The target was a DUF3293 domain-containing protein from Actinomycetospora, possibly a single domain of the full protein. Its site combined a helix near the N-terminus with neighbouring strands and loops rich in acidic residues.

Target sequence: MAERVERFAGYAQARLRVRWHGGGTTELRPADEGTGDFPFDGPVHVLTAHNPGPERLDAAENQRRQEALVAELPAEVETWCGDAGAVDGSHVEESVVVRRLSDETAVALAARYGQDAIFRWTAEAWSILPCDGGEPLHRGWRTRSVGSGRGDRPD

Starting minibinder, 69 residues: SSSARLRSYLDLLEQMIRFAGREFRRRGLSDAELRRFVEAFISYLIRNEIESSEELPNALVRVYRDFFR

The two are predicted to dock like this:
């Protein structure tokens, strides 16, 4: 079956939406070249417990899994709600955006929830980190604000 | 710039070929089979004029599926 390659391609094309604490949403998309203005004080990881591997679970089970994943995060991390998926909206998964987590911890946590990969976002790259220890895939990136936000501006 | 776009394209292409190599090794497939796959992939990119990084992931999937039909 070609499912691993298909899931990898999905990760390589994925976009992220981050919902800020004070309101407002920023959408990141992979880009052919260049990067935008990075809104965090350091690298972030994007984790989901939804739909392990090739599975599609119902909403209640995905929600329970996501809550469990978030509960496992170290106390010192900072988190934001978000979602990742296809640019066209055909596939979207609730995610948590986490600052102050190491690559190793993030990958190990996602692997326990059956994920093939996670995302890492830095000023230099939008990256896919395989959970099997394979080489990261790096993309350029751009952002834009989506919808009206109120409260604090992104970073 | 067109130079930066080309570098990004080639970098992503290389990363995808490395991914395919790891997948072939995981499945126990030979180096010869991997070479045939890479040749098919490059041929597909040329024939279909796939010149942007945005298009590479879908191209990889199509060639991979055809290779293992």
């Amino acid at each position: 079956m070609a499912e691993r390659v298909e899931r990898f391609a999905g990760y390589a094309q994925a976009r992220l939406r981050v919902r800020w604490h004070g309101g407002g949403t920023t959408e990141l998309r992979p880009a052919d070249e260049g990067t935008g203005d990075f809104p965090f004080d350091g690298p972030v990881h994007v984790l989901t417990a939804h739909n392990p591997g090739p599975e599609r679970l119902d909403a209640a089970e995905n929600q329970r899994r996501q809550e469990a994943l978030v509960a496992e995060l170290p106390a010192e991390v900072e988190t934001w709600c978000g979602d990742a998926g296809a640019v066209d909206g055909s596939h979207v998964e609730e995610s948590v955006v986490v600052r102050r987590l190491s690559d190793e911890t993030a990958v190990a946590l996602a692997a326990r929830y059956g994920q093939d990969a996670i995302f890492r976002w830095t000023a230099e790259a939008w990256s896919i980190l395989p959970c099997d220890g394979g080489e990261p895939l790096h993309r350029g990136w751009r952002t834009r604000s989506v919808g009206s936000g109120r409260g604090d501006r992104p970073d | 710039s067109s130079s930066a776009r080309l570098r990004s394209y080639l970098d992503l292409l290389e990363q995808m070929i490395r991914f395919a190599g790891r997948e072939f090794r995981r499945r126990g497939l030979s180096d010869a089979e991997l070479r045939r796959f890479v040749e098919a992939f490059i041929s597909y990119l040329i024939r279909n004029e796939i010149e942007s990084s945005e298009e590479l992931p879908n191209a990889l999937v199509r060639v991979y599926r055809d290779f293992f039909r």

The binder met the site mainly through its first and third helices. All structures and binding effects described here were computed, and none was measured.

## Mutant 1: positions 5 and 57

Arg5→Ser in helix 1 and Pro57→Met in helix 3 were together predicted to impair binding relative to the starting design. Arg5 had rested against target Glu33, whereas serine made only a backbone hydrogen bond. Pro57 had nestled against Ala9, Ala12 and Gln13 of the target helix, and methionine lost Ala9. Either change could have been responsible.

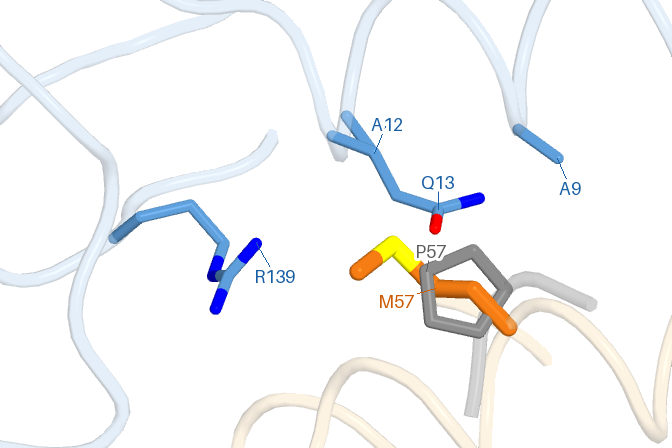
Pro57→Met beside target Ala9, Ala12 and Gln13, with the old side chain gray, the new one orange and target residues blue. Dashes in these pictures mark polar contacts in a single prediction; the text goes by what most predictions agree on, which may be fewer bonds.

## Mutant 2: position 54

Glu54→Leu, in helix 3, outperformed the starting design in silico. Glutamate had offered only a backbone hydrogen bond to target Asp32, while leucine lay against Pro30, Ala31 and Asp32. Binder Ser52 and Ser53 also gained hydrogen bonds to that aspartate. Replacing an acid near another acid with a nonpolar side chain probably improved the local fit. This mutant became the running best.

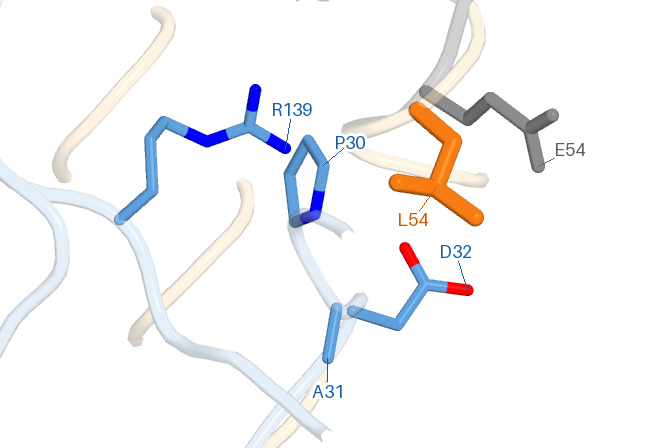
Glu54→Leu beside target Pro30, Ala31 and Asp32.

## Mutant 3: positions 58 and 60

With Asn58→Lys and Leu60→Ile, both in helix 3, the binder was predicted to bind far worse than the running best. Lysine touched target Gln13 but lost asparagine's hydrogen bond to it. Isoleucine, which branches closer to the backbone than leucine, no longer reached target Val5 and Phe8, suggesting that shape mattered as well as hydrophobicity.

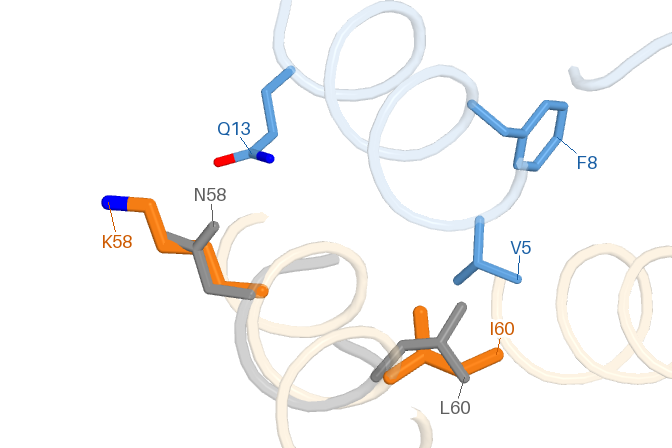
Asn58→Lys and Leu60→Ile near target Val5, Phe8 and Gln13.

## Mutant 4: position 5

Arg5→Ser alone was inferior by the score. In the running best, this arginine formed salt bridges with target Asp32 and Glu33, which serine only grazed. A long, positive side chain appeared to suit the acidic loop, and its loss may have contributed to the first mutant's result.

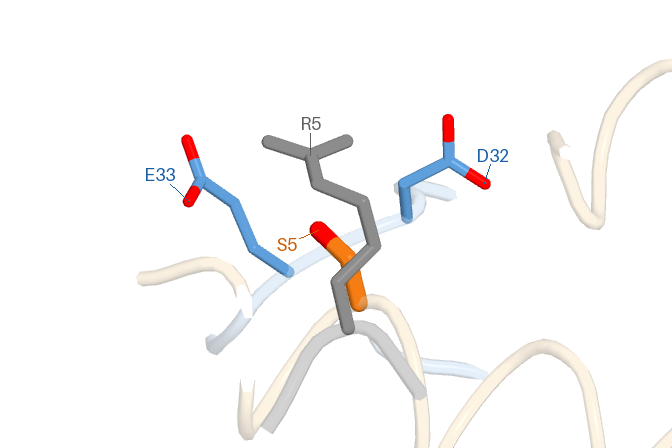
Arg5→Ser beside target Asp32 and Glu33.

## Mutant 5: positions 18 and 54

Arg18→Glu in helix 1, combined with the reversion Leu54→Glu, underperformed by a wide margin in silico. The charge reversal removed a salt bridge to target Glu135. The reversion gave up contact with target Pro30 and Ala31, and binder Ser52 and Ser53 lost their hydrogen bonds to Asp32. Both edits brought negative charge toward an acidic surface.

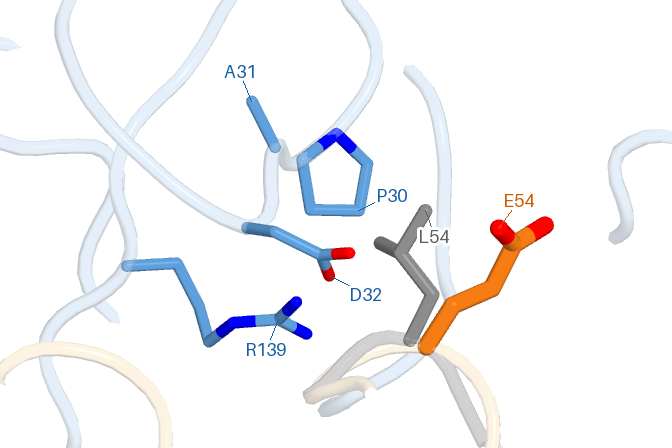
Leu54→Glu beside target Pro30, Ala31 and Asp32.

## Mutant 6: positions 49 and 64

Glu49→Gly in a loop and Tyr64→Trp in helix 3 were predicted to improve binding, and both were carried forward. Neither residue at position 49 held a lasting contact. Tryptophan, like tyrosine, leaned on target Val5, and binder Arg27 gained a salt bridge to target Glu3. The larger ring or the reduced negative charge may have helped, but their effects were not separated.

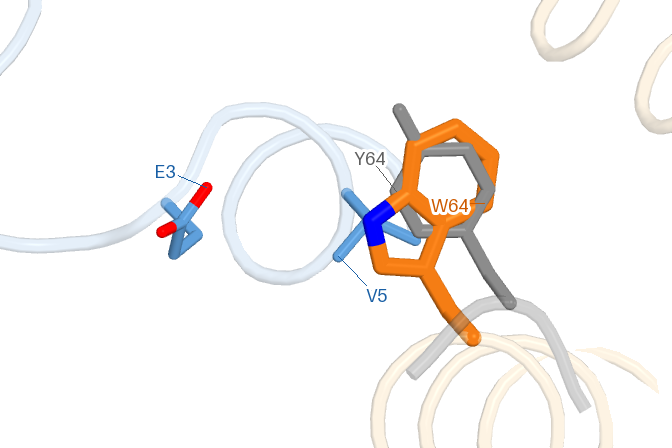
Tyr64→Trp beside target Glu3 and Val5.

## Mutant 7: positions 15 and 54

Gln15→His in helix 1 and Leu54→Val left predicted binding about unchanged, so the running best stood. Histidine kept glutamine's contact with target Leu137 and added Phe8 and Glu135. Valine still touched target Ala31 and made a backbone hydrogen bond to Asp32. A smaller aliphatic residue seemed tolerable here, although the edits could have offset each other.

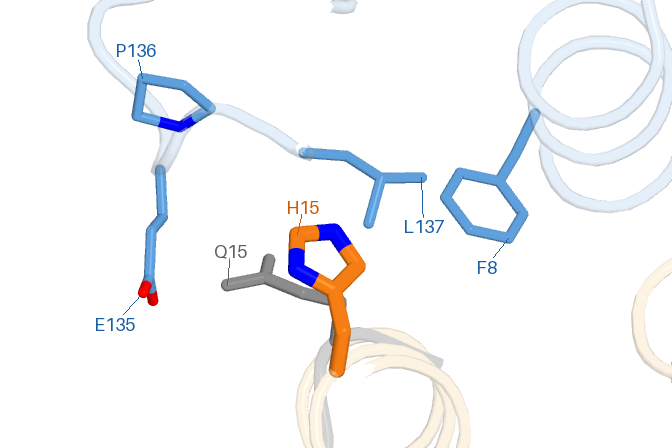
Gln15→His near target Phe8, Glu135 and Leu137.

## Mutant 8: positions 54 and 65

A mutant carrying Leu54→Glu and Arg65→Ala was predicted to bind worse. Glutamate lost leucine's contact with target Ala31 and placed a like charge near Asp32. Farther along helix 3, alanine could not replace arginine's salt bridge to target Glu6. Both changes plausibly weakened the charge match.

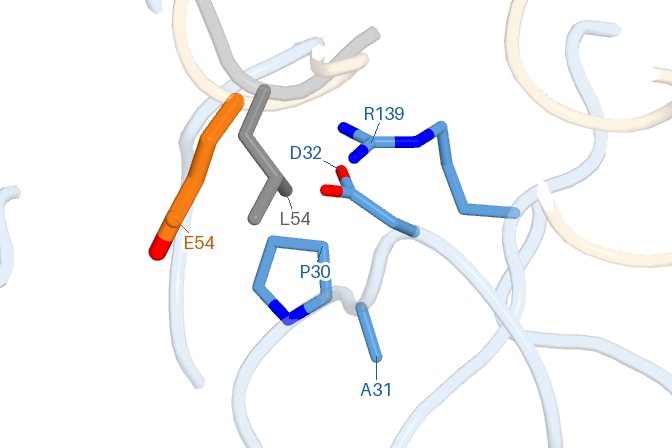
Leu54→Glu near target Ala31 and Asp32.

## Mutant 9: positions 7 and 12

The helix 1 pair Arg7→Met and Leu12→Ala was superior by the score and became the running best. Position 7 made no sustained target contact before or after. Leucine had pressed against target Leu137, whereas alanine only brushed Leu137 and Arg139. Elsewhere, binder Arg22 gained a salt bridge to target Asp132, and Ser53 a backbone hydrogen bond to Arg139. Less bulk may have let the binder settle differently, but the edited residues' own contacts did not explain the gain.

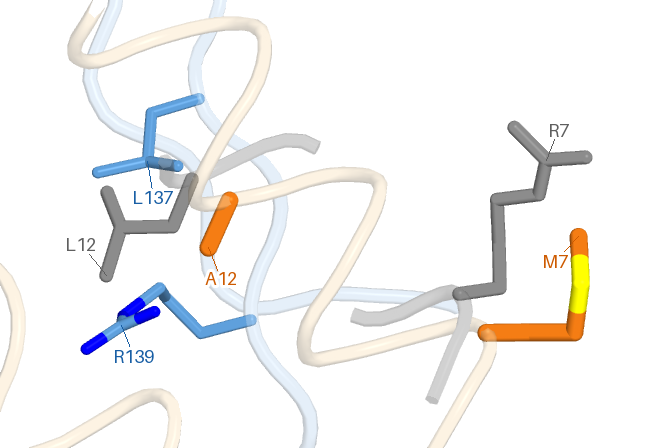
Leu12→Ala and Arg7→Met, shown with target Leu137 and Arg139.

## Mutant 10: positions 54 and 58

Leu54→Trp with Asn58→Leu was predicted to impair binding severely. Tryptophan retained target Pro30 and Asp32 and added a backbone hydrogen bond to Gln13, but lost Ala31. Leucine could not reproduce Asn58's hydrogen bond to Gln13. Binder Pro57 and Leu60 also lost contacts, suggesting that the bulky ring, the missing polar group or both had unsettled helix 3.

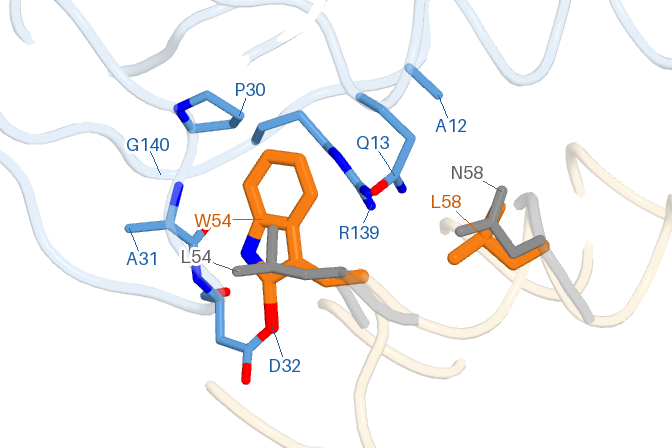
Leu54→Trp and Asn58→Leu near target Gln13, Pro30, Ala31 and Asp32.

## Mutant 11: positions 16 and 18

Met16→Leu and Arg18→Tyr, both in helix 1, were about level with the running best in silico and were not retained. Leucine took over methionine's nonpolar contact with target Phe8. Arg18 by then only skimmed target Glu135, so little was apparently lost when tyrosine made no lasting contact.

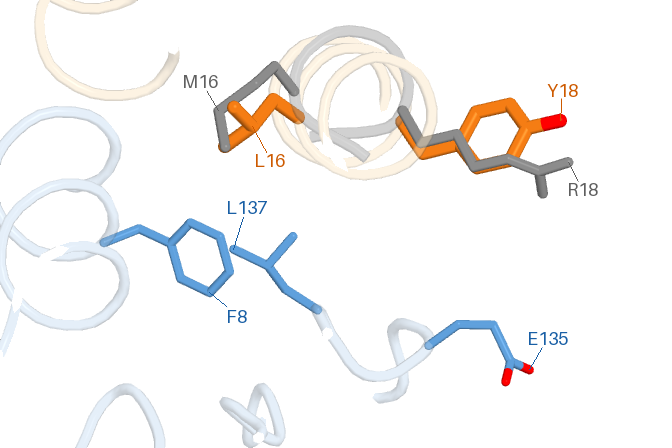
Met16→Leu and Arg18→Tyr near target Phe8, Glu135 and Leu137.

## Mutant 12: positions 54 and 61

Pairing Leu54→Glu with Val61→Ile in helix 3 proved far inferior by the score. Glutamate again sat close to target Asp32 and surrendered Pro30 and Ala31. Valine had touched target Val5 and Glu6, while isoleucine touched Glu6 and Ala9. Given the known cost of glutamate at position 54, isoleucine's share remained uncertain.

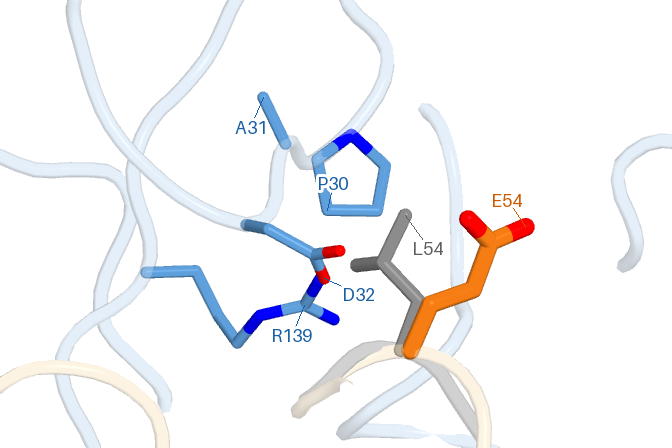
Leu54→Glu beside target Pro30, Ala31 and Asp32.

## Mutant 13: positions 18 and 60

Arg18→Asn and Leu60→Glu underperformed greatly in silico. No reliable binding arrangement emerged, so new contacts could not be read. Arg18 had been marginal, whereas Leu60 had covered target Val5 and Phe8. Placing a charge against that nonpolar patch was the likelier cause.

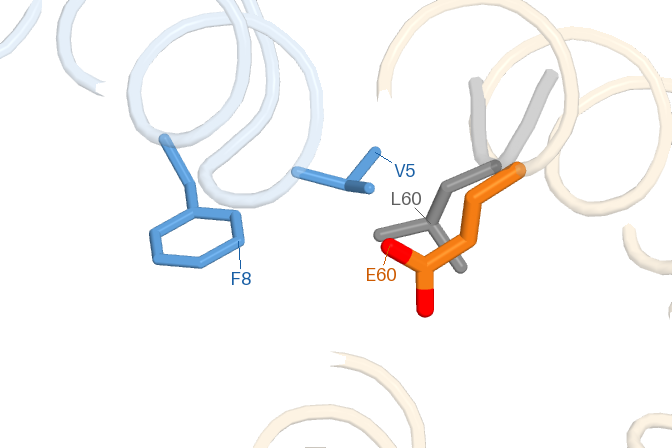
Leu60→Glu, overlaid on the earlier design's pose, near target Val5 and Phe8.

## Mutant 14: positions 19 and 54

After Phe19→Asp in helix 1 and Leu54→Tyr, the binder was predicted to bind much worse, and its placement was uncertain. Phenylalanine had spanned target Arg4, Val5 and Phe8, a surface that a short, charged aspartate would cover poorly. Tyrosine may also have been too large for leucine's place beside target Pro30 and Ala31.

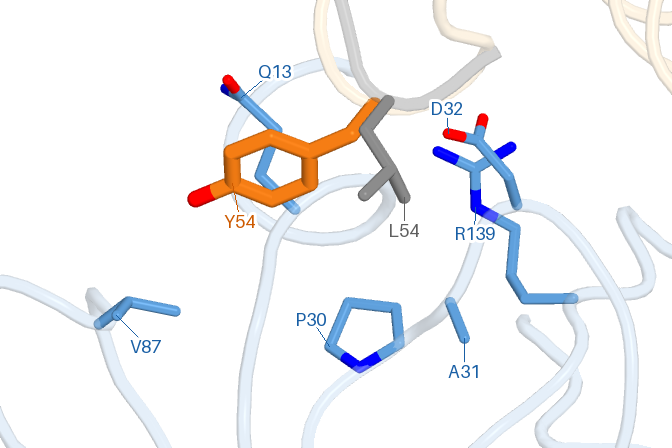
Leu54→Tyr, overlaid on the earlier design's pose, near target Pro30, Ala31 and Asp32.

## Mutant 15: positions 22 and 57

A large predicted impairment of binding followed Arg22→Gln in helix 1 and Pro57→Met. Neutral glutamine exchanged the salt bridge to target Asp132 for a hydrogen bond to the backbone of Glu135. Methionine reached target Phe8 but left Gln13, and binder Met16 lost its own contact with Phe8. The longer side chain may have crowded a place that suited compact proline.

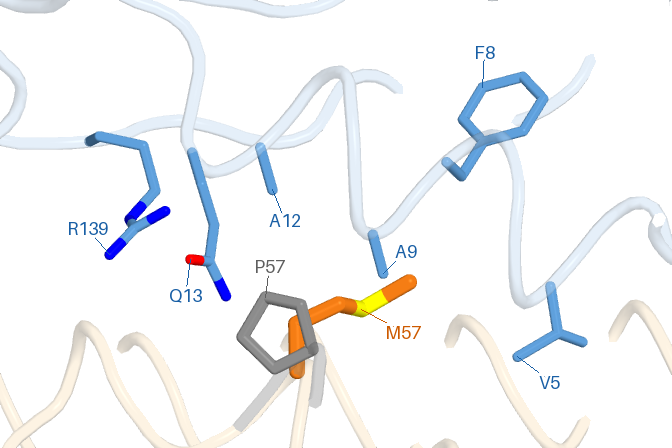
Pro57→Met among target Phe8, Ala9, Ala12 and Gln13.

## Mutant 16: positions 57 and 64

The combination of Pro57→Glu and Trp64→Ile was markedly inferior by the score and yielded no trustworthy complex. Glutamate would have brought charge to proline's seat on target Ala9, Ala12 and Gln13. In the running best, Trp64 both touched target Val5 and hydrogen-bonded to Glu3, a bond that isoleucine's side chain could not make.

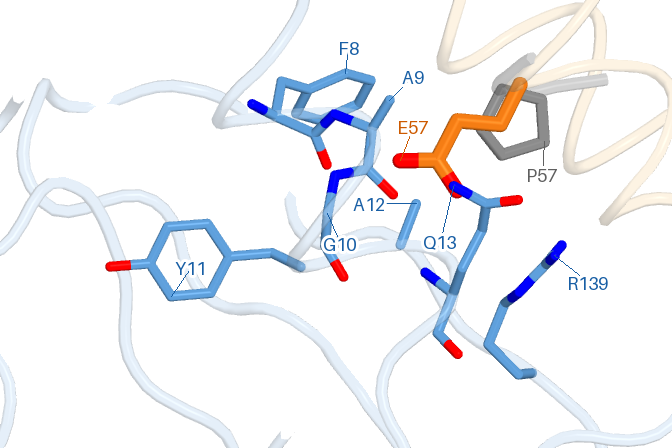
Pro57→Glu, overlaid on the earlier design's pose, near target Ala9, Ala12 and Gln13.

## Mutant 17: positions 4 and 16

Ala4→Arg and Met16→Gly, both in helix 1, were predicted to bind far worse. Binder position 4 stayed at the fringe of target Glu33 with either residue. Glycine removed the contact with target Phe8 and, being flexible, may have loosened the helix. Binder Arg22 and Asn58 also lost their polar links to the target.

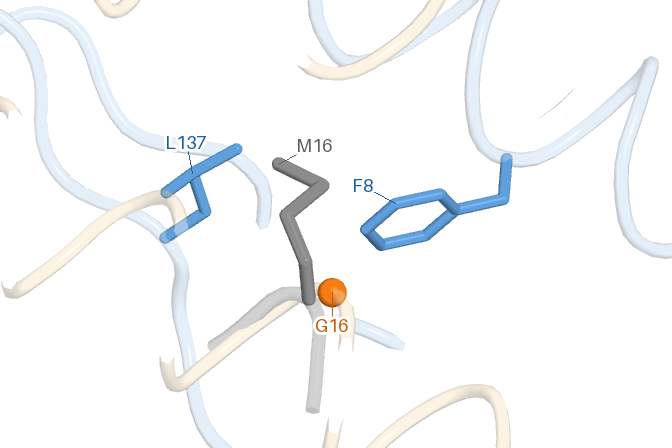
Met16→Gly near target Phe8 and Leu137.

## What the predictions favored

The overall best was mutant 9, which carried Arg7→Met, Leu12→Ala, Glu49→Gly, Glu54→Leu and Tyr64→Trp. It was far superior to the starting design by the score, and its interface was predicted with confidence.

Final sequence: SSSARLMSYLDALEQMIRFAGREFRRRGLSDAELRRFVEAFISYLIRNGIESSLELPNALVRVWRDFFR

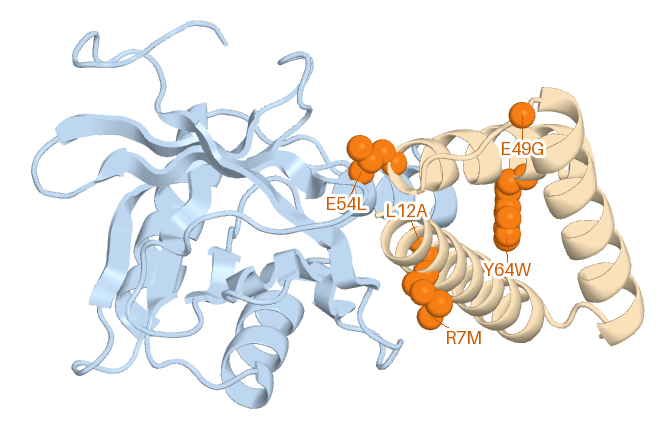
The final complex, with the target pale blue, the binder pale orange and the side chains that differ from the start as orange spheres.

The predictions favored nonpolar cover for target Val5 and Phe8, supplied by binder Phe19, Leu60, Val61, Trp64 and methionine or leucine at position 16. Farther along the target helix, they favored compact Pro57 and the hydrogen-bonding Asn58. Beside target Pro30 and Ala31, binder position 54 suited leucine, and possibly valine.

Around this core, binder Arg5, Arg22, Arg27 and Arg65 paired with target Asp32, Asp132, Glu3 and Glu6, respectively, while Ser52 and Ser53 hydrogen-bonded to Asp32. Only Leu54 and Arg5 were supported by single edits, so the other preferences were less certain. On that evidence, the predictions argued against acids at binder positions 18, 19, 54, 57 and 60, large aromatic rings at 54, methionine at 57, glycine at 16, and the removal of arginines that held salt bridges to the target's acidic rim.